# Tuning a nanobody against a bacterial DNA polymerase beta domain

A leucine on one of the target's helices sat in a greasy patch, with acidic side chains and a short strand nearby. That surface, on a bacterial DNA polymerase beta domain protein region, was the site for this nanobody. All structures and effects on binding here came from computer prediction, not from bench experiments.

Target: MAERKSTNKLSATKAKQDSLETMLQSLKESLPELQARYGVKSLGIFSSYVHGQQKKGSDLDLLVEFNEQAPVTLVGFVRLERELGKVVGRKVDLVERDTLKPVIGKRILEELIPV

Starting nanobody: QVQLQESGGGLVQAGGSLRLSCAASGNTDSINIMGWYRQAPGKERELVAGISGKRGPDYADSVKGRFTISRDNAKNTVYLQMNSLKPEDTAVYYCAVRVLTYGPTPTSQIYWGQGTQVTVSS

Backbone model:
């Protein structure tokens, strides 16, 4: 990494976009199988990666919604989180939409990047 | 912001029982999932049992029928009753809690206990 590493605003923005785009593509490729196995209705990226604020060991925050009759257990939820982490190559913090307080949920949904 | 204190591990003969406790303190208002993981030497840490307000008790297949998780919400304490213990249950058991942290942007975060050794002799 050059110390001259241009902290060029444009260059830094492109690098963040490329990283997010790569993870998004990996998620899209894996999503159909995960939907079938776990009953995932929707999956989206939120928080620091959406705002370009990810730093040191940034976890990827994902919001999940399950189909109404999905038989997801707590063990299954944790397994899904780990599998998503393997897909994107970093720790994933998985949040279920139905567990969010209303004000926070609305804010997250406004910024969500769908998979 | 959350501190976990585990207790109840030890040495027990196969067929015996142990009860693990994990008390959460600090900023506990945002805890929505509490659980127990274990890690045997040379193996990955695995979820053993968990409980949340939305999803009741759930267990790994290897412990169903033998282990029971329960929660005392007033004390923010989770218990793991381990019956019919087998040598294969030997591991370090970790309490874990999952919280939603409300900083500039909300994130999910896991806090871990220090671990307690459970050793089951044949």
């Amino acid at each position: 990494m050059a110390e001259r590493k241009s902290t060029n605003k444009l260059s830094a923005t492109k690098a963040k976009q490329d990283s997010l785009e790569t993870m998004l593509q990996s998620l899209k490729e894996s999503l159909p199988e995960l939907q079938a196995r776990y009953g995932v209705k929707s999956l989206g990226i939120f928080s620091s990666y959406v705002h370009g604020q990810q730093k040191k060991g940034s976890d990827l925050d994902l919001l999940v919604e399950f189909n109404e009759q999905a038989p997801v257990t707590l063990v299954g939820f944790v397994r899904l989180e780990r599998e998503l982490g393997k897909v994107v190559g970093r720790k994933v913090d998985l949040v279920e939409r139905d567990t969010l307080k209303p004000v926070i949920g609305k804010r997250i949904l406004e910024e969500l990047i769908p998979v | 912001q959350v501190q976990l204190q585990e207790s109840g591990g030890g040495l027990v003969q196969a067929g015996g029982s142990l009860r693990l406790s994990c008390a959460a303190s600090g900023n506990t208002d945002s805890i929505n999932i509490m659980g127990w993981y274990r890690q045997a030497p040379g193996k990955e840490r695995e979820l053993v049992a968990g409980i949340s307000g939305k999803r009741g008790p759930d267990y790994a297949d290897s412990v169903k029928g033998r282990f029971t998780i329960s929660r005392d919400n007033a004390k923010n304490t989770v218990y793991l009753q381990m019956n019919s213990l087998k040598p294969e249950d030997t591991a370090v058991y970790y309490c874990a809690v999952r919280v939603l942290t409300y900083g500039p942007t909300p994130t999910s975060q896991i806090y871990w206990g220090q671990g307690t050794q459970v050793t089951v002799s044949s």

Numbering runs sequentially along each chain, not by an antibody scheme. Each mutant was built on, and compared with, the best design so far, the incumbent.

At the start, binder Ile33 and Arg55 touched that leucine, target Leu74, while framework Tyr37 and Leu47 covered target Val78. Binder Asp58 hydrogen-bonded to the backbone of target Leu74 and Val75, and CDR3 reached target Ile104 and Ile108.

## p.Gly50Thr + p.Thr107Gly

This pair was expected to hurt, and no reliable pose emerged. CDR2 Gly50 had grazed target Leu74, and CDR3 Thr107 target Ser47 and Asp61. Crowding at the first position or a floppier loop at the second could have been responsible.

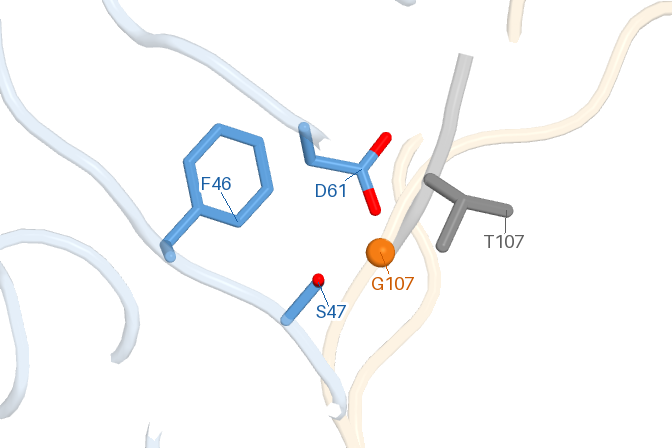
Binder p.Thr107Gly near target Phe46, Ser47 and Asp61, with the old side chain gray, the new one orange and target residues blue. Dashes in these pictures mark polar contacts in a single prediction; the description keeps to bonds found in a majority of the models.

## p.Pro106Val + p.Ser108Val

With two new CDR3 valines, the modelled interface improved, making this the incumbent. Val106 gave up proline's backbone hydrogen bond to target Ser47 and its contact with Ile104, but kept Ile108 and added target Leu100. Binder Val108 rested against target Asp93, which serine had only brushed. Compact hydrophobic groups plausibly fitted better, though neither mutation was tested alone.

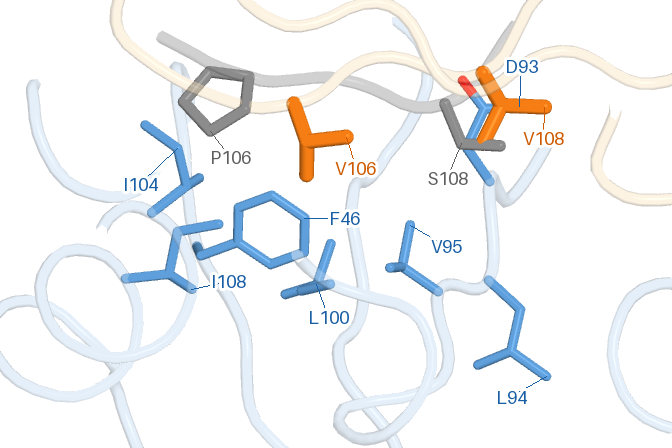
Binder p.Pro106Val + p.Ser108Val with target Asp93, Leu100, Ile104 and Ile108.

## p.Ile51Phe + p.Arg98Val + p.Pro104Ile + p.Val108Asp

These four were expected to hurt badly, leaving no dependable pose. In CDR3, Val98 could not replace arginine's salt bridge to target Glu81, and Asp108 risked repulsion from target Asp93. CDR2 Ile51 and CDR3 Pro104 had been marginal contacts. Blame could not be apportioned.

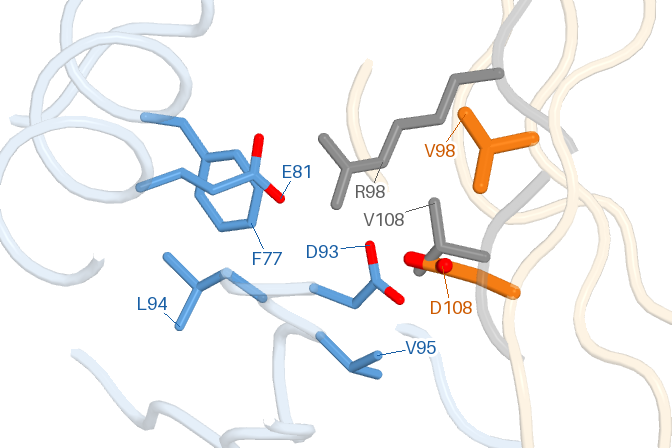
Binder p.Val108Asp + p.Arg98Val near target Glu81 and Asp93.

## p.Arg98Thr + p.Leu100Ser

The modelled interface deteriorated sharply with this CDR3 pair, and the pose was again uncertain. Binder Leu100 had only skimmed target Thr99, so losing the charge facing target Glu81 was the more obvious suspect, although the leucine may have supported the loop.

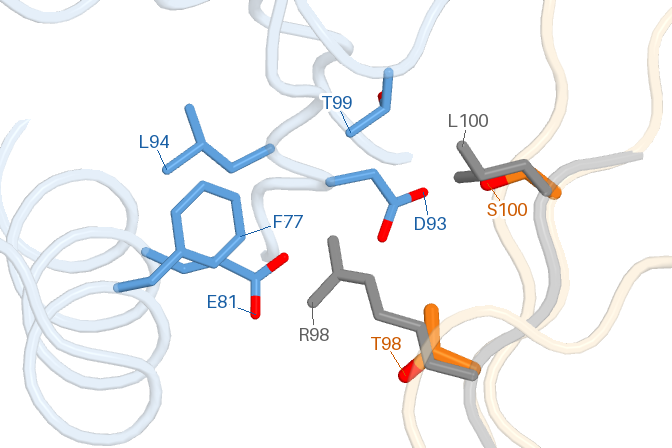
Binder p.Arg98Thr + p.Leu100Ser near target Glu81 and Thr99.

## p.Arg55Tyr + p.Tyr102Gln

Together these were expected to help, and both were carried forward. CDR2 Tyr55 kept arginine's packing against target Val72, Thr73 and Leu74 and added Phe77. It lost a backbone hydrogen bond to Val72 and traded the Glu96 salt bridge for a hydrogen bond. A ring with a polar tip seemed suited to a greasy patch edged by an acid.

CDR3 Gln102 still lay against target Leu100 and Ile104, while gaining hydrogen bonds to the backbone of target Thr99 and Lys101. Either mutation could have driven the gain.

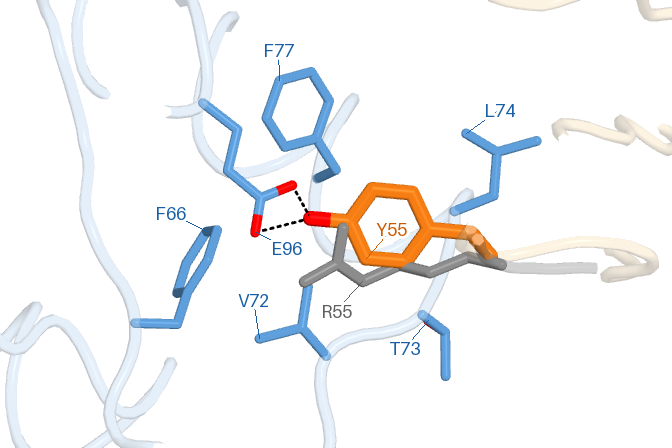
Binder p.Arg55Tyr among target Val72, Thr73, Leu74, Phe77 and Glu96.

## p.Val106Phe

This CDR3 mutation left the modelled interface about as good as before, so valine stayed. The ring added target Val95 and Ile104 to valine's partners, Phe46, Leu100 and Ile108. However, binder Ile33 lost target Phe77 and binder Leu100 lost target Val95, perhaps cancelling the benefit.

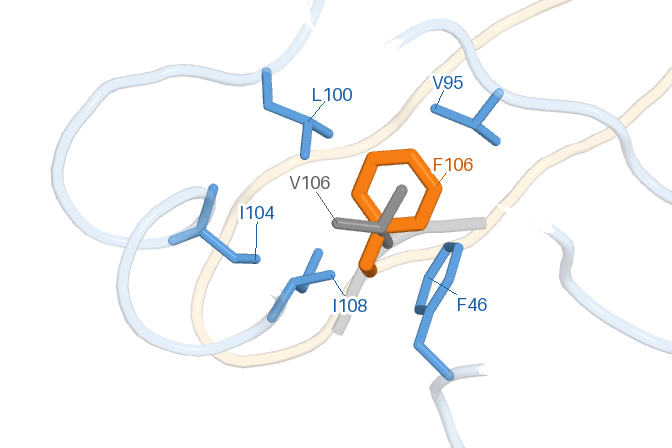
Binder p.Val106Phe among target Phe46, Val95, Leu100, Ile104 and Ile108.

## p.Asn32Asp

The modelled interface improved with this CDR1 mutation, which joined the incumbent. The contacts did not explain why. Asparagine had scarcely reached target Thr99, and aspartate had no stable partner. Binder Ile33 even lost target Phe77, and binder Arg98 its salt bridge to Glu81.

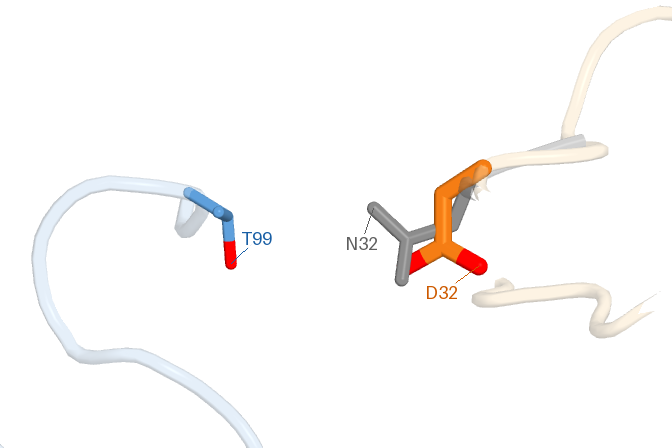
Binder p.Asn32Asp near target Thr99.

## p.Ile33Leu + p.Tyr59Leu + p.Arg98Thr + p.Val106Tyr

This combination was expected to hurt. CDR1 Leu33 still touched target Leu74, and CDR2 position 59 remained peripheral. In CDR3, Thr98 lacked arginine's hydrogen bond to the target Leu94 backbone, while Tyr106 gained target Val95 but lost Phe46 and Ile108. Those losses may have outweighed new contacts, including a salt bridge from framework Glu44 to target Lys86.

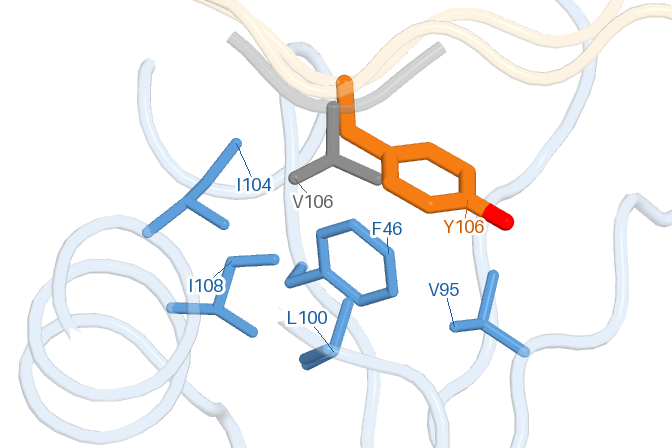
Binder p.Val106Tyr with target Phe46, Val95, Leu100 and Ile108.

## p.Gly50Glu + p.Gln102Phe

A steep deterioration of the modelled interface followed, with no trustworthy pose. Glutamate brought bulk and charge to CDR2 beside hydrophobic target Leu74. In CDR3, phenylalanine's side chain could not hydrogen-bond to the backbone of target Thr99 and Lys101. Either might have been costly.

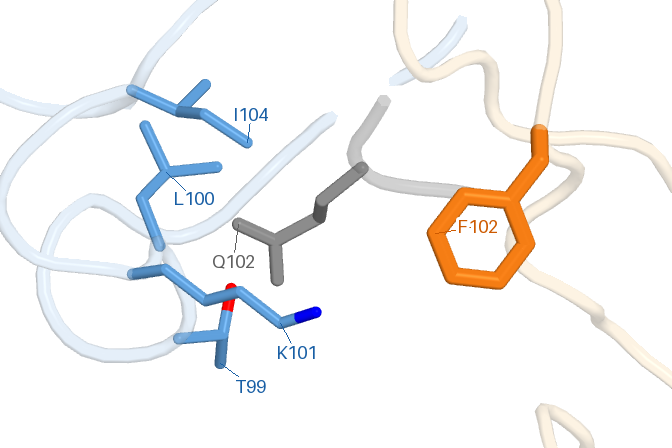
Binder p.Gln102Phe, laid onto the earlier design's pose, near target Thr99, Leu100 and Lys101.

## p.Tyr55His + p.Gln102Phe

This pairing was expected to hurt severely. In CDR2, the smaller His55 kept target Val72 and the Glu96 hydrogen bond but lost Thr73, Leu74 and Phe77. CDR3 Phe102 moved onto target Val103, Ile104 and Arg107, without glutamine's backbone bonds. Two anchors seemed weakened at once, despite binder Arg98 regaining its salt bridge.

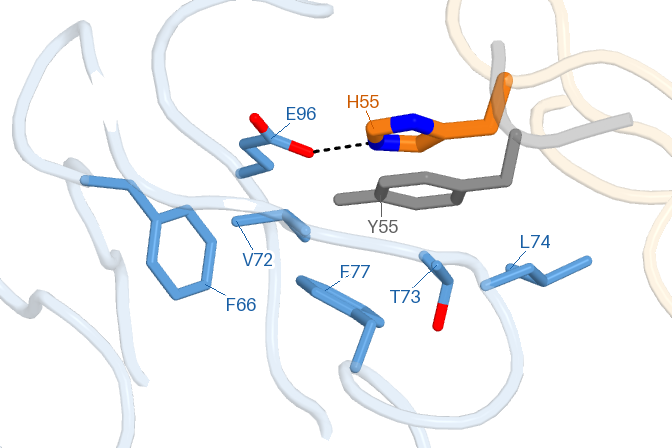
Binder p.Tyr55His with target Val72, Leu74, Phe77 and Glu96.

## p.Val108Phe

On its own, this CDR3 mutation made the modelled interface deteriorate greatly. Phenylalanine kept target Asp93 and added Val95, so lost contacts were not the explanation. The ring may have been too bulky to sit comfortably against that strand.

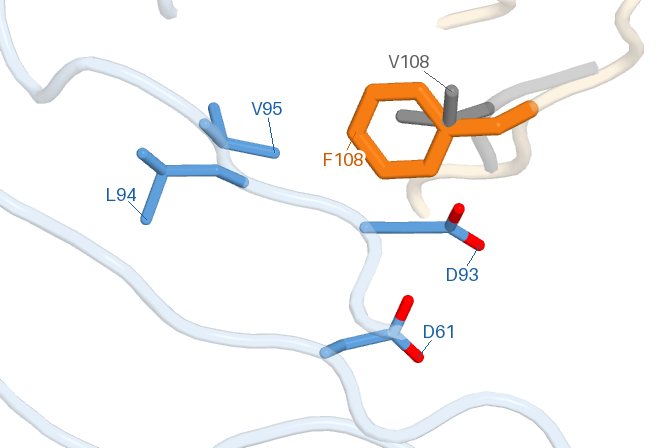
Binder p.Val108Phe beside target Asp93 and Val95.

## p.Thr105Gly

Glycine here was expected to make little difference and was not kept. CDR3 Thr105 had only grazed target Arg107, and glycine made no lasting contact, suggesting there was little to lose.

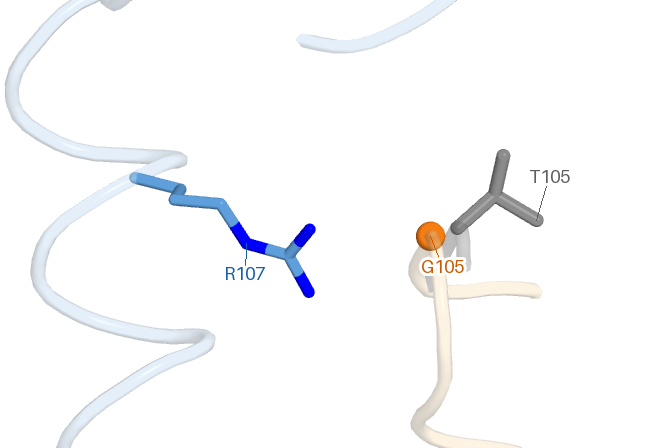
Binder p.Thr105Gly near target Arg107.

## p.Lys54Arg + p.Pro57Ile + p.Pro104Ser + p.Ile110Tyr

The modelled interface improved, and all four entered the incumbent. CDR2 Arg54 preserved lysine's salt bridges to target Glu96 and Asp98, with its packing moving from Glu96 to Thr99. CDR3 Tyr110 lay against target Glu81 and hydrogen-bonded to it, whereas isoleucine had merely brushed Lys91.

Binder Ile57, like the proline before it, stayed off the target, and binder Ser104 lost proline's backbone bond to target Arg107. Elsewhere, binder Ile33, Glu44 and Ser52 picked up target Phe77, Lys86 and Leu74, respectively. Tyr110 was an appealing explanation, but it was never isolated.

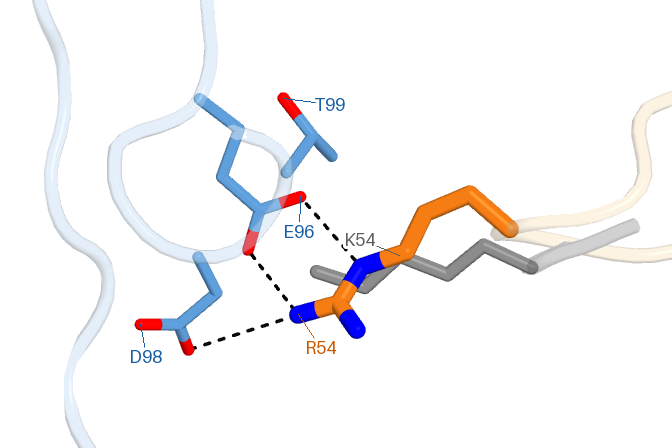
Binder p.Lys54Arg with target Glu96, Asp98 and Thr99.

## p.Ser52Leu + p.Gly56Ala

Enlarging these CDR2 residues was expected to hurt greatly. Leu52 touched target Leu74 as serine had, and Ala56 lost glycine's faint contact with it. The pose shifted, and binder Tyr55 lost target Leu74 and Phe77. Extra bulk or altered loop geometry may have displaced it.

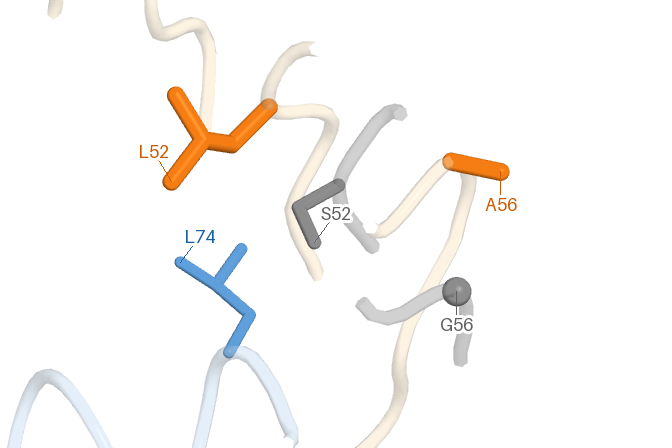
Binder p.Ser52Leu + p.Gly56Ala beside target Leu74.

## p.Ser52Tyr + p.Leu100Thr

Here the modelled interface deteriorated. CDR2 Tyr52 found no partner beyond serine's, target Leu74, while CDR3 Thr100 lost leucine's light touch on target Val95 and Thr99. Binder Ile33 also left target Phe77, and binder Val106 left target Leu100. Either mutation could have unsettled its neighbours.

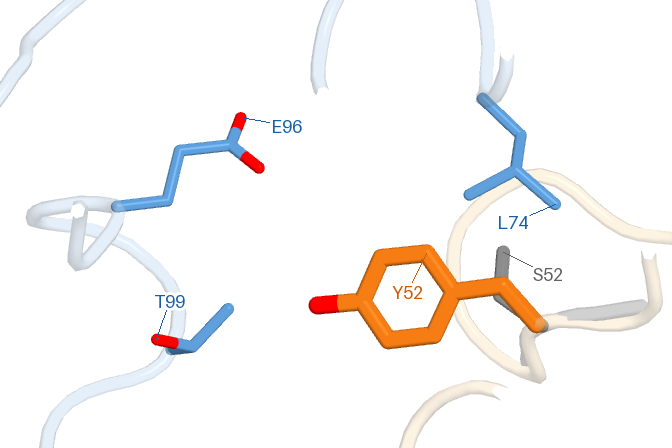
Binder p.Ser52Tyr near target Leu74, Glu96 and Thr99.

## p.Gly50Tyr + p.Leu100Gly

A large deterioration of the modelled interface came with this pair. CDR2 Tyr50 reached target Leu74 and Val78, but framework Leu47 lost Val78 and Glu44 lost its salt bridge, as though the ring had wedged in. CDR3 Gly100 made no stable contact and may have loosened its loop.

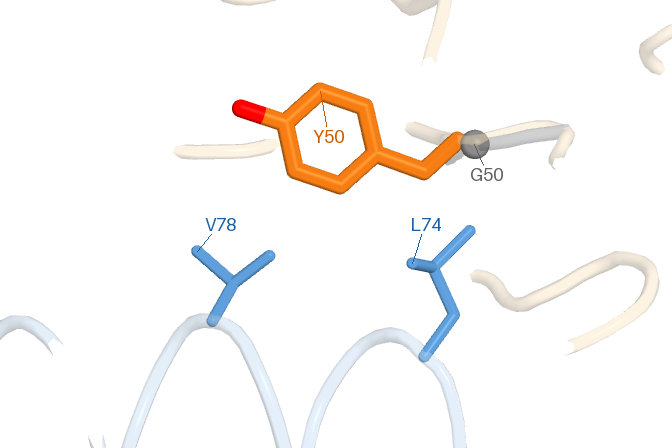
Binder p.Gly50Tyr beside target Leu74 and Val78.

## What the predictions favored

The best design was the incumbent formed by p.Lys54Arg + p.Pro57Ile + p.Pro104Ser + p.Ile110Tyr, which also carried Asp32, Tyr55, Gln102, Val106 and Val108. Its modelled interface was confidently placed and far better than the starting one.

Final nanobody: QVQLQESGGGLVQAGGSLRLSCAASGNTDSIDIMGWYRQAPGKERELVAGISGRYGIDYADSVKGRFTISRDNAKNTVYLQMNSLKPEDTAVYYCAVRVLTQGSTVTVQYYWGQGTQVTVSS

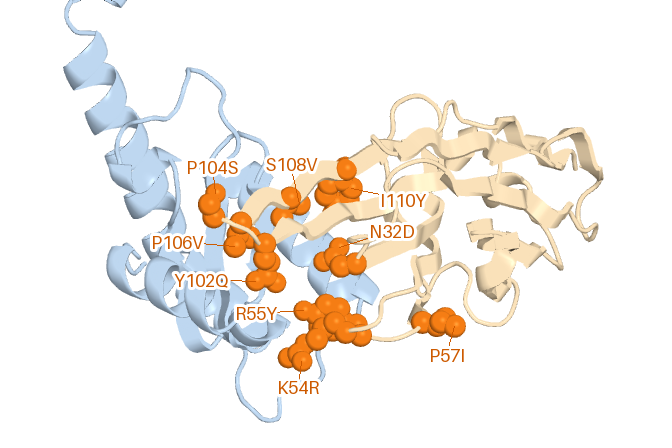
The final complex, with the target pale blue, the binder pale orange and side chains that differ from the start as orange spheres.

The predictions favored hydrophobic cover for target Leu74, Val75, Phe77 and Val78, supplied by binder Ile33, Tyr37, Leu47 and Tyr55. Binder Asp58, never varied, held the adjacent backbone. The target's acids suited positive charges and hydrogen-bond donors: binder Arg54 for Glu96 and Asp98, and binder Arg98 and Tyr110 for Glu81. In CDR3, the predictions favored an amide at 102 for the target backbone, a hydrophobic side chain at 106 for target Leu100 and Ile108, and a compact valine at 108.

The clearest thing to avoid was phenylalanine at binder 108, the only single mutation expected to hurt. Enlarging binder Gly50 or Ser52, shrinking binder Arg98 or Leu100, and placing phenylalanine at 102 also accompanied predicted losses every time, though always alongside other mutations.